# Designing a minibinder against a cupin domain-containing protein

The target is a cupin domain-containing protein from Polyangiaceae.

Target sequence: MRAPLRPTTSSALFVATALLVLSACAPTQERCAAAPAAAPAPARGGRGEFFLGNARDVVEKNPIGPDEKTKLVPLFENADHTVNVIQTRGAVPAHYHAEHDELVVILEGSGTFTVEGQTRVVKAGDVQVIPRGAVHSYVHDGPGVTVVVSTFSPRFDPKDRIMVDAKK

Starting binder: MKEVEVPIYFDGEMKSKDYLVPEDFSLEDFKKLIKRIITKGRKEFGKNIPKAEDVDEAQLIFEDEDGKKRSANLTKEEVLEIVNS

The two are predicted to dock like this:
Amino acid sequence: MRAPLRPTTSSALFVATALLVLSACAPTQERCAAAPAAAPAPARGGRGEFFLGNARDVVEKNPIGPDEKTKLVPLFENADHTVNVIQTRGAVPAHYHAEHDELVVILEGSGTFTVEGQTRVVKAGDVQVIPRGAVHSYVHDGPGVTVVVSTFSPRFDPKDRIMVDAKK
Amino acid sequence: MKEVEVPIYFDGEMKSKDYLVPEDFSLEDFKKLIKRIITKGRKEFGKNIPKAEDVDEAQLIFEDEDGKKRSANLTKEEVLEIVNS
């Protein structure tokens, strides 16, 4: 990292470091070497390993911890897709993915999903198709957790989660 | 005190937790927090604490001075550097 941690936002035009790092100004852009990005992810070559199973079994074997807000467990990945099971009990702030399309299927839980300003109270079986660039957010509501199957196309990169301004 | 969210990506998984931090929480404080989580975090995450070499990225999601939600990232190399410093 060449700078202090920077907030990432399309609205603000800059990736910039936040409270911890906005008090210190922009993220440190003074990384020792600009050149080595993280080594490319090892080729997860080929088509990937298939998955055949029940997502609720995955949750049972990998339960979200009592102090954890979100837990993501992978089901499948190759160059073209990432598929995860996700448990969340908190708010997922408004964001978008510049280079990835997302599909979300609600398996259980309650809350409010917003895509491009349109809001829906979710129930099991709900599908959200979220093309790249589409701003979306989720607020879990009530007891327990929301469980989803989530996919990204192409393979997900954590840096492609871009926050947008929230109104006060 | 304020809340920030810290997602940690490791070996294809991700876990996140909210932390209460001082109002003047800095990048250096975030690096110290990551070092603590990776090296001593069994109380916070139980036995499922990722090893430093298994971390792919750590993020901080926070509200900036203008009230806007932002994120900041530590790469795999930066996490290793922090833990091994």

All structures here are predicted, and all outcomes are computed from their interfaces rather than measured.

## Round 1: K69T

The binder's K69, on strand 4, only grazes target M163 and V164. The modeled complex suggests that K69T tightens binding, so this variant becomes the parent, the best design so far and the base for further mutations. The binder shifts and T69 packs against M163. A short, uncharged side chain probably suits methionine better than lysine does.

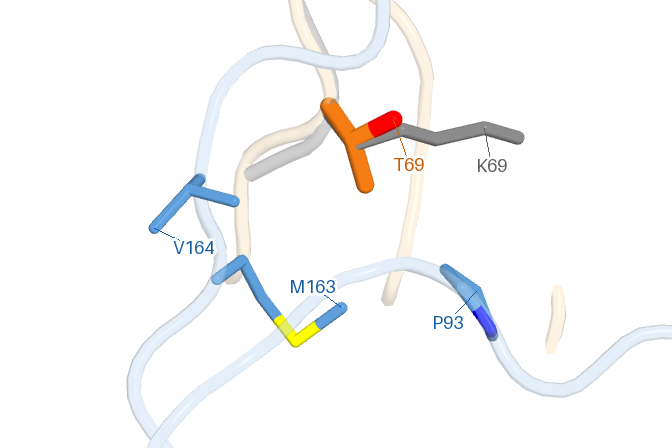
K69T with target P93, M163 and V164; the old side chain is gray, the new one orange and target residues blue. In every panel, a dashed line is a polar contact in that particular model; the description keeps to bonds found in a majority of the models.

## Round 2: D18E and E57R

Binder D18, on strand 2, forms a salt bridge with target K69, while E57, on strand 3, sits near the like-charged target D157. The modeled variant is seemingly a weaker binder, and the parent stays.

In a shifted pose, E18 keeps the bridge, R57 contacts target P158 and K159 and hydrogen-bonds to the P158 backbone, and binder S71 meets target M163. Arginine's positive charge beside K159 may offset these gains, but neither mutation is tested alone.

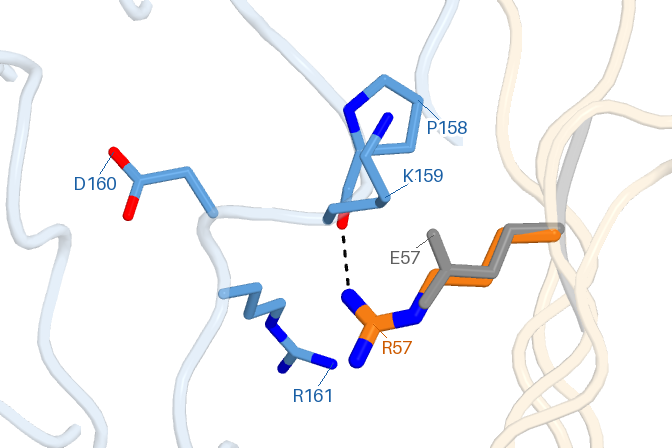
E57R with target P158, K159, D160 and R161.

## Round 3: E13D

Binder E13, on strand 2, rests against target P74. E13D is predicted to weaken binding greatly and is dropped. No reliable pose emerges. Aspartate's poor fit to strands is one possible cause.

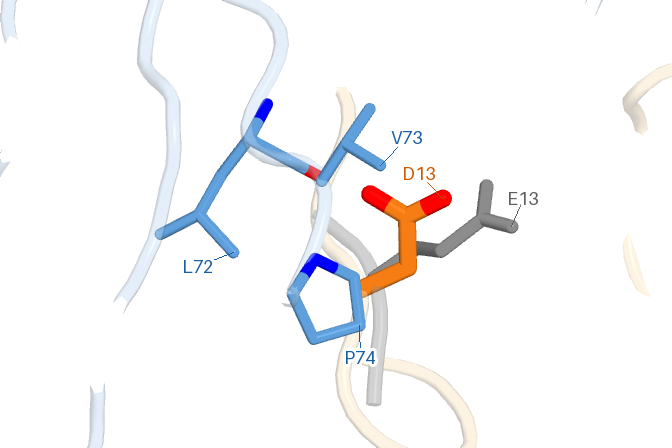
E13D with target L72, V73 and P74.

## Round 4: K15Q, S16L and Q59L

On binder strand 2, K15 touches target E68 and K71, forming a salt bridge with E68, and S16 makes backbone hydrogen bonds with target K69 and T70. Q59, on strand 3, brushes target P158 and R161. Predicted binding with these mutations worsens sharply, so the parent stands. The binder cannot be placed with confidence. Losing the bridge may contribute, although the three effects cannot be separated.

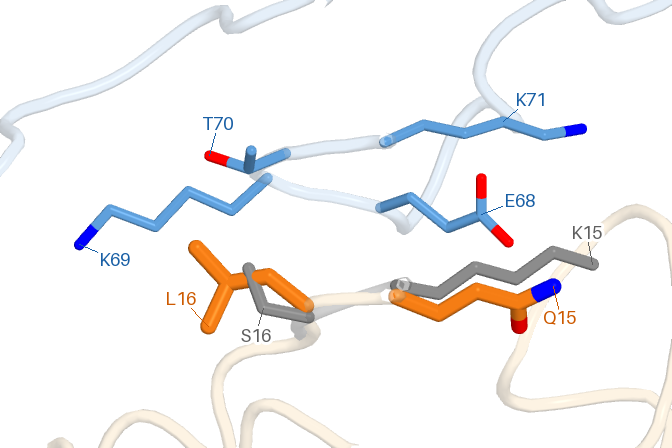
K15Q and S16L with target E68, K69, T70 and K71.

## Round 5: S16A and K68N

Binder S16 pairs with the target strand and adds a further hydrogen bond to the T70 backbone. Binder K68, on strand 4, lies against target D165. Modeling suggests that these mutations loosen binding greatly, and neither is kept. The pose is uncertain, but removing the serine hydroxyl or the positive charge near D165 could be costly.

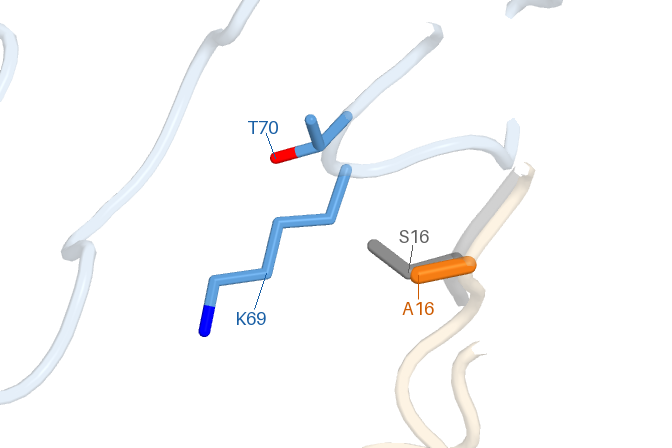
S16A with target K69 and T70.

## Round 6: D11N and E13A

Binder D11, in a loop, has no lasting target contact, while E13 leans on target P74. Modeled with the target, the variant appears to be a stronger binder and becomes the parent.

The pose moves, leaving N11 just touching P74 and A13 skimming target L72 and P74. Such light contacts do not explain the gain. Position 13 evidently can do without glutamate, so the result with E13D probably reflects more than a shorter side chain.

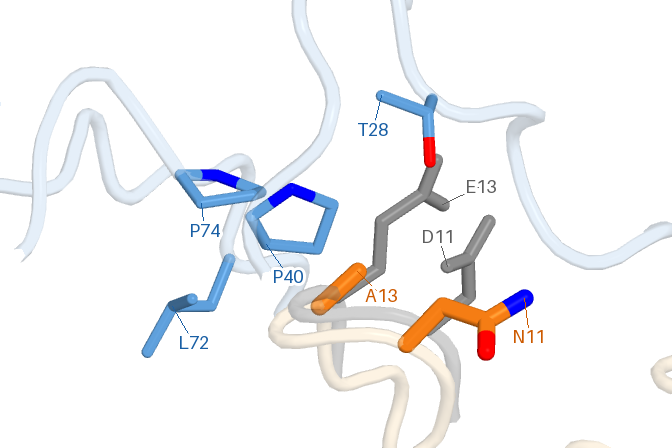
E13A and D11N with target T28, P40, L72 and P74.

## Round 7: E3Y, D18V and N48L

Binder E3, on strand 1, and N48, in a loop, lack steady target contacts, whereas D18 pairs with the charge of target K69. Together the mutations are predicted to weaken binding severely, and they are discarded. No dependable pose results. Valine cannot form the salt bridge, though the other changes may also matter.

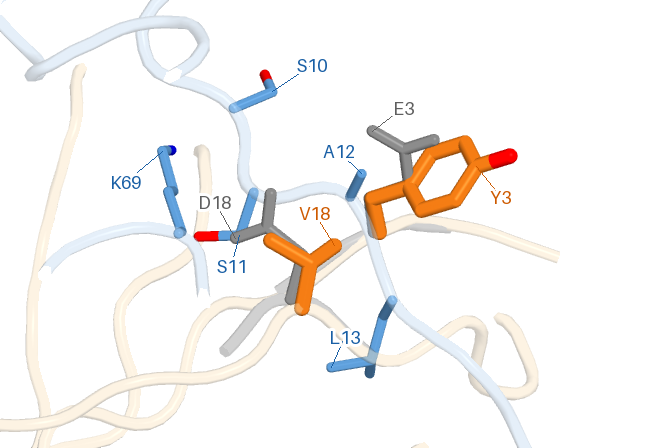
D18V and E3Y with target S10, S11, A12, L13 and K69.

## Round 8: V4N

Binder V4, on strand 1, makes no regular contact with the target. Computed binding with V4N worsens greatly, and valine stays. The complex has no trustworthy pose. Replacing a hydrophobic, strand-favoring residue with asparagine may disturb the binder's own fold.

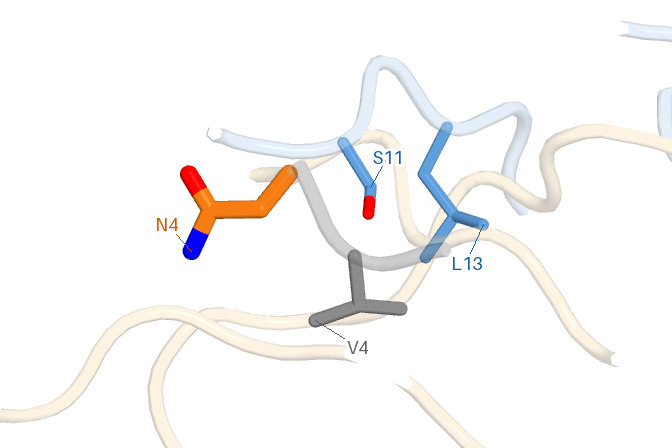
V4N with target S11 and L13.

## Round 9: G12Y and D66E

Both positions lie in binder loops: G12 grazes target L72, P74 and N84, and D66 has no steady target partner. The model suggests that the pair loosens binding drastically, so the parent is retained. No convincing placement is found. Tyrosine might crowd the interface or strain a turn that needs glycine, but its effect is not isolated.

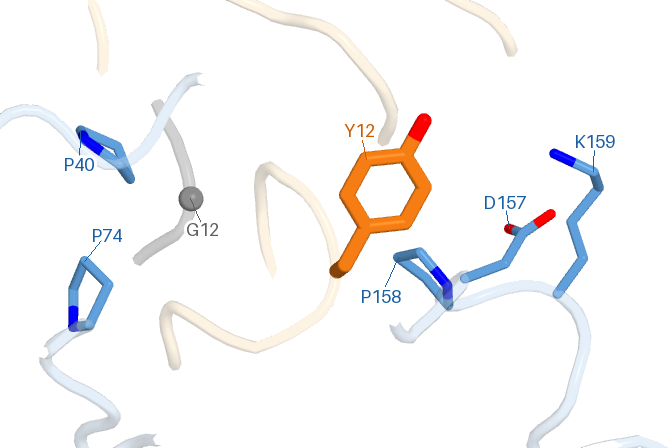
G12Y with target P40, P74, D157, P158 and K159.

## Round 10: M14V and V21Y

On binder strand 2, M14 packs against target T70 and L72 and shares a backbone hydrogen bond with L72. V21 has no stable target contact. The modeled variant seems a far weaker binder and is set aside. Its pose is unresolved. Valine may lack methionine's reach, or tyrosine may disrupt the fold.

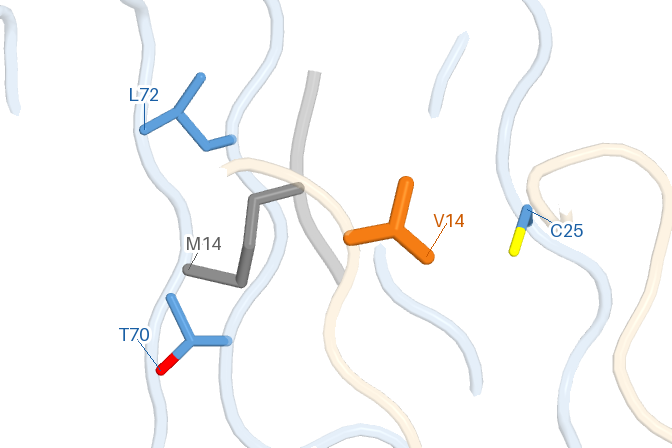
M14V with target C25, T70 and L72.

## Round 11: K2R

Binder K2, on strand 1, does not consistently touch the target. K2R is predicted to leave binding about as it is, and the parent is unchanged. R2 finds no steady partner either, which likely explains the result, although a shift brings binder E57 against target P158.

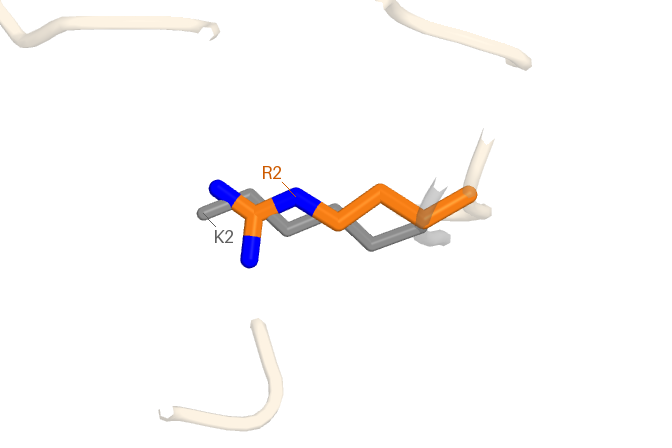
K2R, with no target residue close enough to draw.

## Round 12: D66Q

The binder's loop residue D66 makes no persistent target contact. Predicted binding with D66Q roughly holds, and the mutation is not carried forward. The pose shifts without engaging Q66, suggesting that this charge matters little.

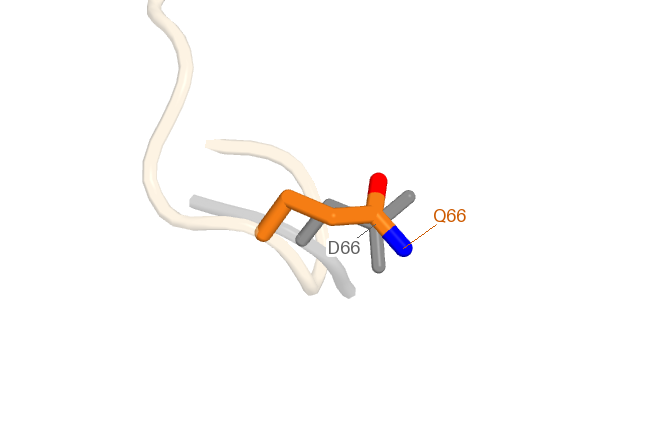
D66Q, with no target residue near enough to show.

## Round 13: L20I, E57L and Q59R

Binder L20, on strand 2, has no steady target contact. On strand 3, E57 lies near the acidic target D157, and Q59 hydrogen-bonds to the backbone of target P158. The modeled complex suggests that the three mutations tighten binding, giving a new parent.

The pose adjusts, with I20 still uninvolved. L57 packs against target P158 and K159, while R59 lies along target R161 and hydrogen-bonds to the P158 and R161 backbones. Leucine plausibly trades charge repulsion for nonpolar packing, but this round cannot apportion credit.

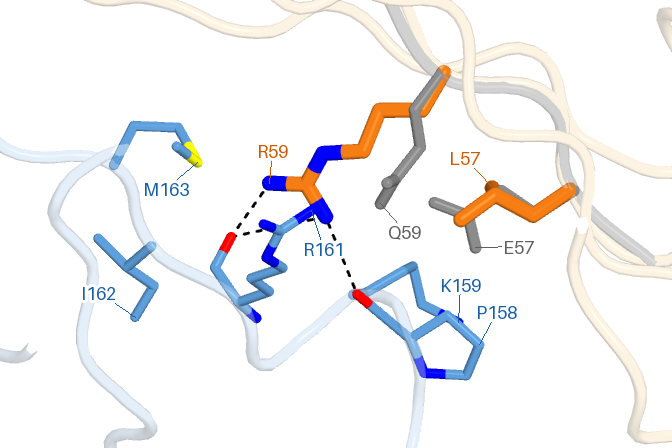
Q59R and E57L with target P158, K159, R161, I162 and M163.

## Round 14: L57Y

Binder L57 sits against target P158 and K159. The L57Y variant is seemingly a weaker binder in the model, so leucine stays. Tyrosine touches the same residues, suggesting that a compact aliphatic side chain fits better than a large ring.

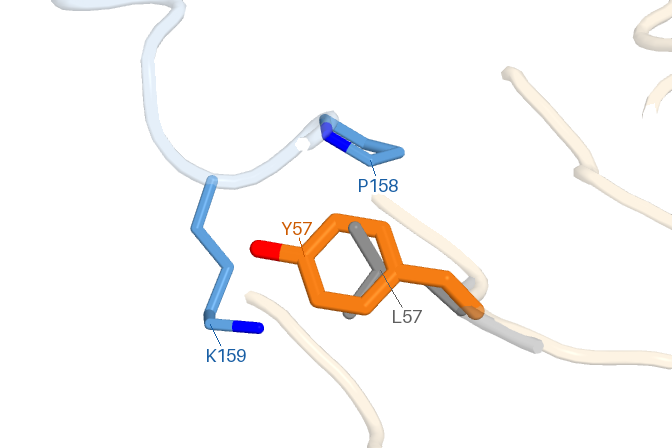
L57Y with target P158 and K159.

## Round 15: I61W

Binder I61, on strand 3, contacts target M163. I61W is predicted to weaken binding and is not kept. Tryptophan reaches both P93 and M163 of the target, and binder T69 gains hydrogen bonds to target V164 and D165. The pose shifts, so accommodating the ring may cost more than these contacts return.

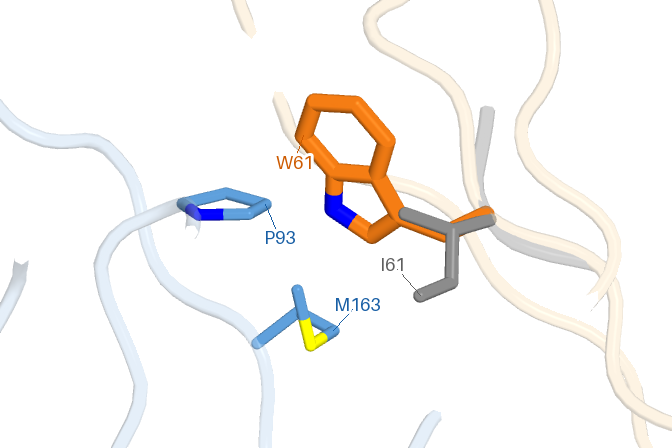
I61W with target P93 and M163.

## Round 16: E5D

Binder E5, on strand 1, packs against target K69 in a salt bridge. Computed binding with E5D worsens, and glutamate stays. Aspartate preserves both interactions in a shifted pose, but its shorter reach may give poorer geometry.

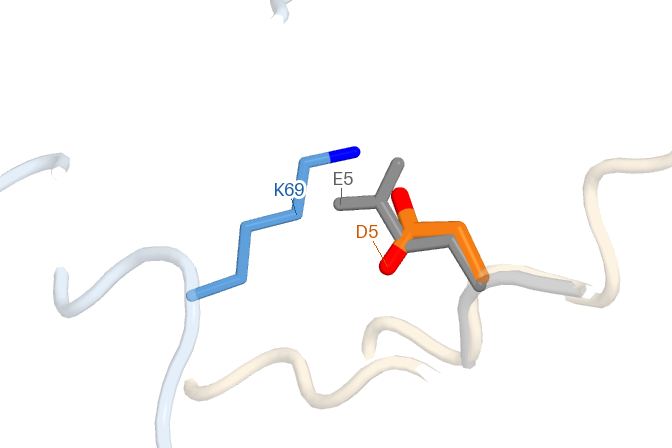
E5D with target K69.

## Round 17: M14Y

Binder M14 lies on target T70 and L72, with a backbone hydrogen bond to the latter. Modeling suggests that M14Y loosens binding greatly, so methionine remains. Tyrosine keeps these contacts, but the binder moves: D18 loses its packing against target K69, and R59 its hydrogen bond to the target R161 backbone. The rigid ring probably pushes the wider interface out of alignment.

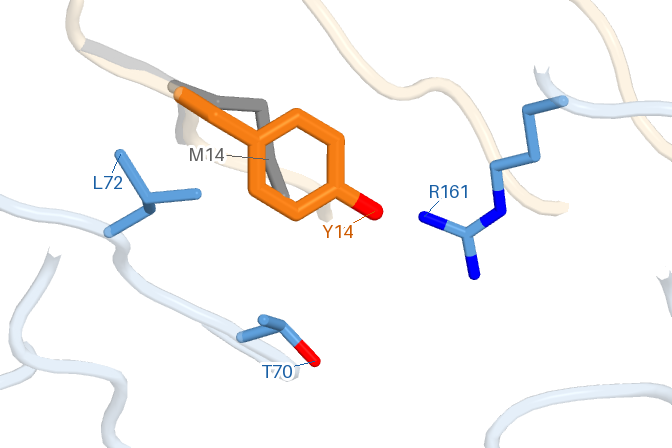
M14Y with target T70, L72 and R161.

## Round 18: R59Q

Binder R59 rests on target R161 and hydrogen-bonds to the P158 and R161 backbones. With glutamine restored, the modeled variant appears to be a stronger binder and is kept.

Q59 hydrogen-bonds to R161, and binder K15 no longer sits close to the like charge of target K71. Less repulsion between positive side chains may explain the gain. By inference, the benefit in round 13 comes from E57L, L20I or both.

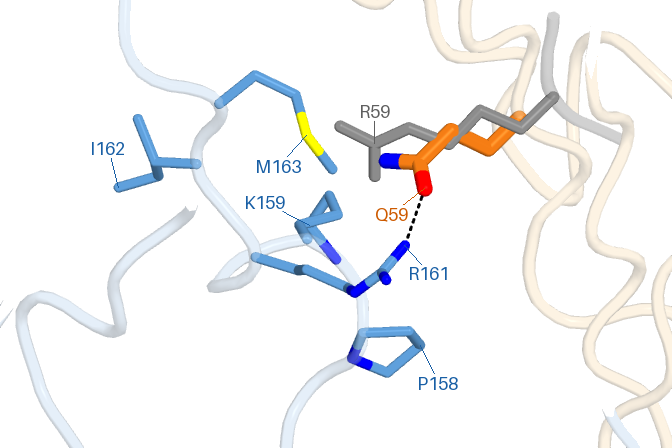
R59Q with target P158, K159, R161, I162 and M163.

## The resulting design

The round 18 variant is the best overall and is predicted to bind far better than the start, with a confidently modeled interface. It carries D11N, E13A, L20I, E57L and K69T.

Final binder: MKEVEVPIYFNGAMKSKDYIVPEDFSLEDFKKLIKRIITKGRKEFGKNIPKAEDVDLAQLIFEDEDGKTRSANLTKEEVLEIVNS

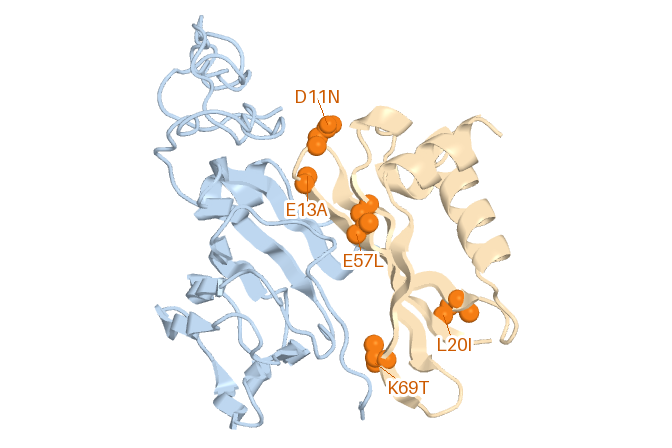
The final complex, with the target pale blue, the binder pale orange and side chains that differ from the start as orange spheres.

## What this target wants from a binder

The predictions favor backbone pairing of binder strand 2 with target K69, T70 and L72, through a flexible, hydrophobic M14 and a small, polar S16. Complementary charges surround this pairing: binder E5 and D18 meet target K69, K15 meets target E68, and K17 lies against target D67.

Along the target's loops, they favor modestly sized side chains: aliphatic L57 on target P158 and K159, neutral Q59 bonding to target R161, and I61, T69 and S71 around target M163. Binder Y9 also covers P158, T69 reaches target P93, and K68 rests on target D165.

They disfavor bulky aromatics at binder positions 14, 57 and 61, aspartate at 5 or 13, arginine at 59 and asparagine at 4. Extra contacts alone do not ensure tighter predicted binding.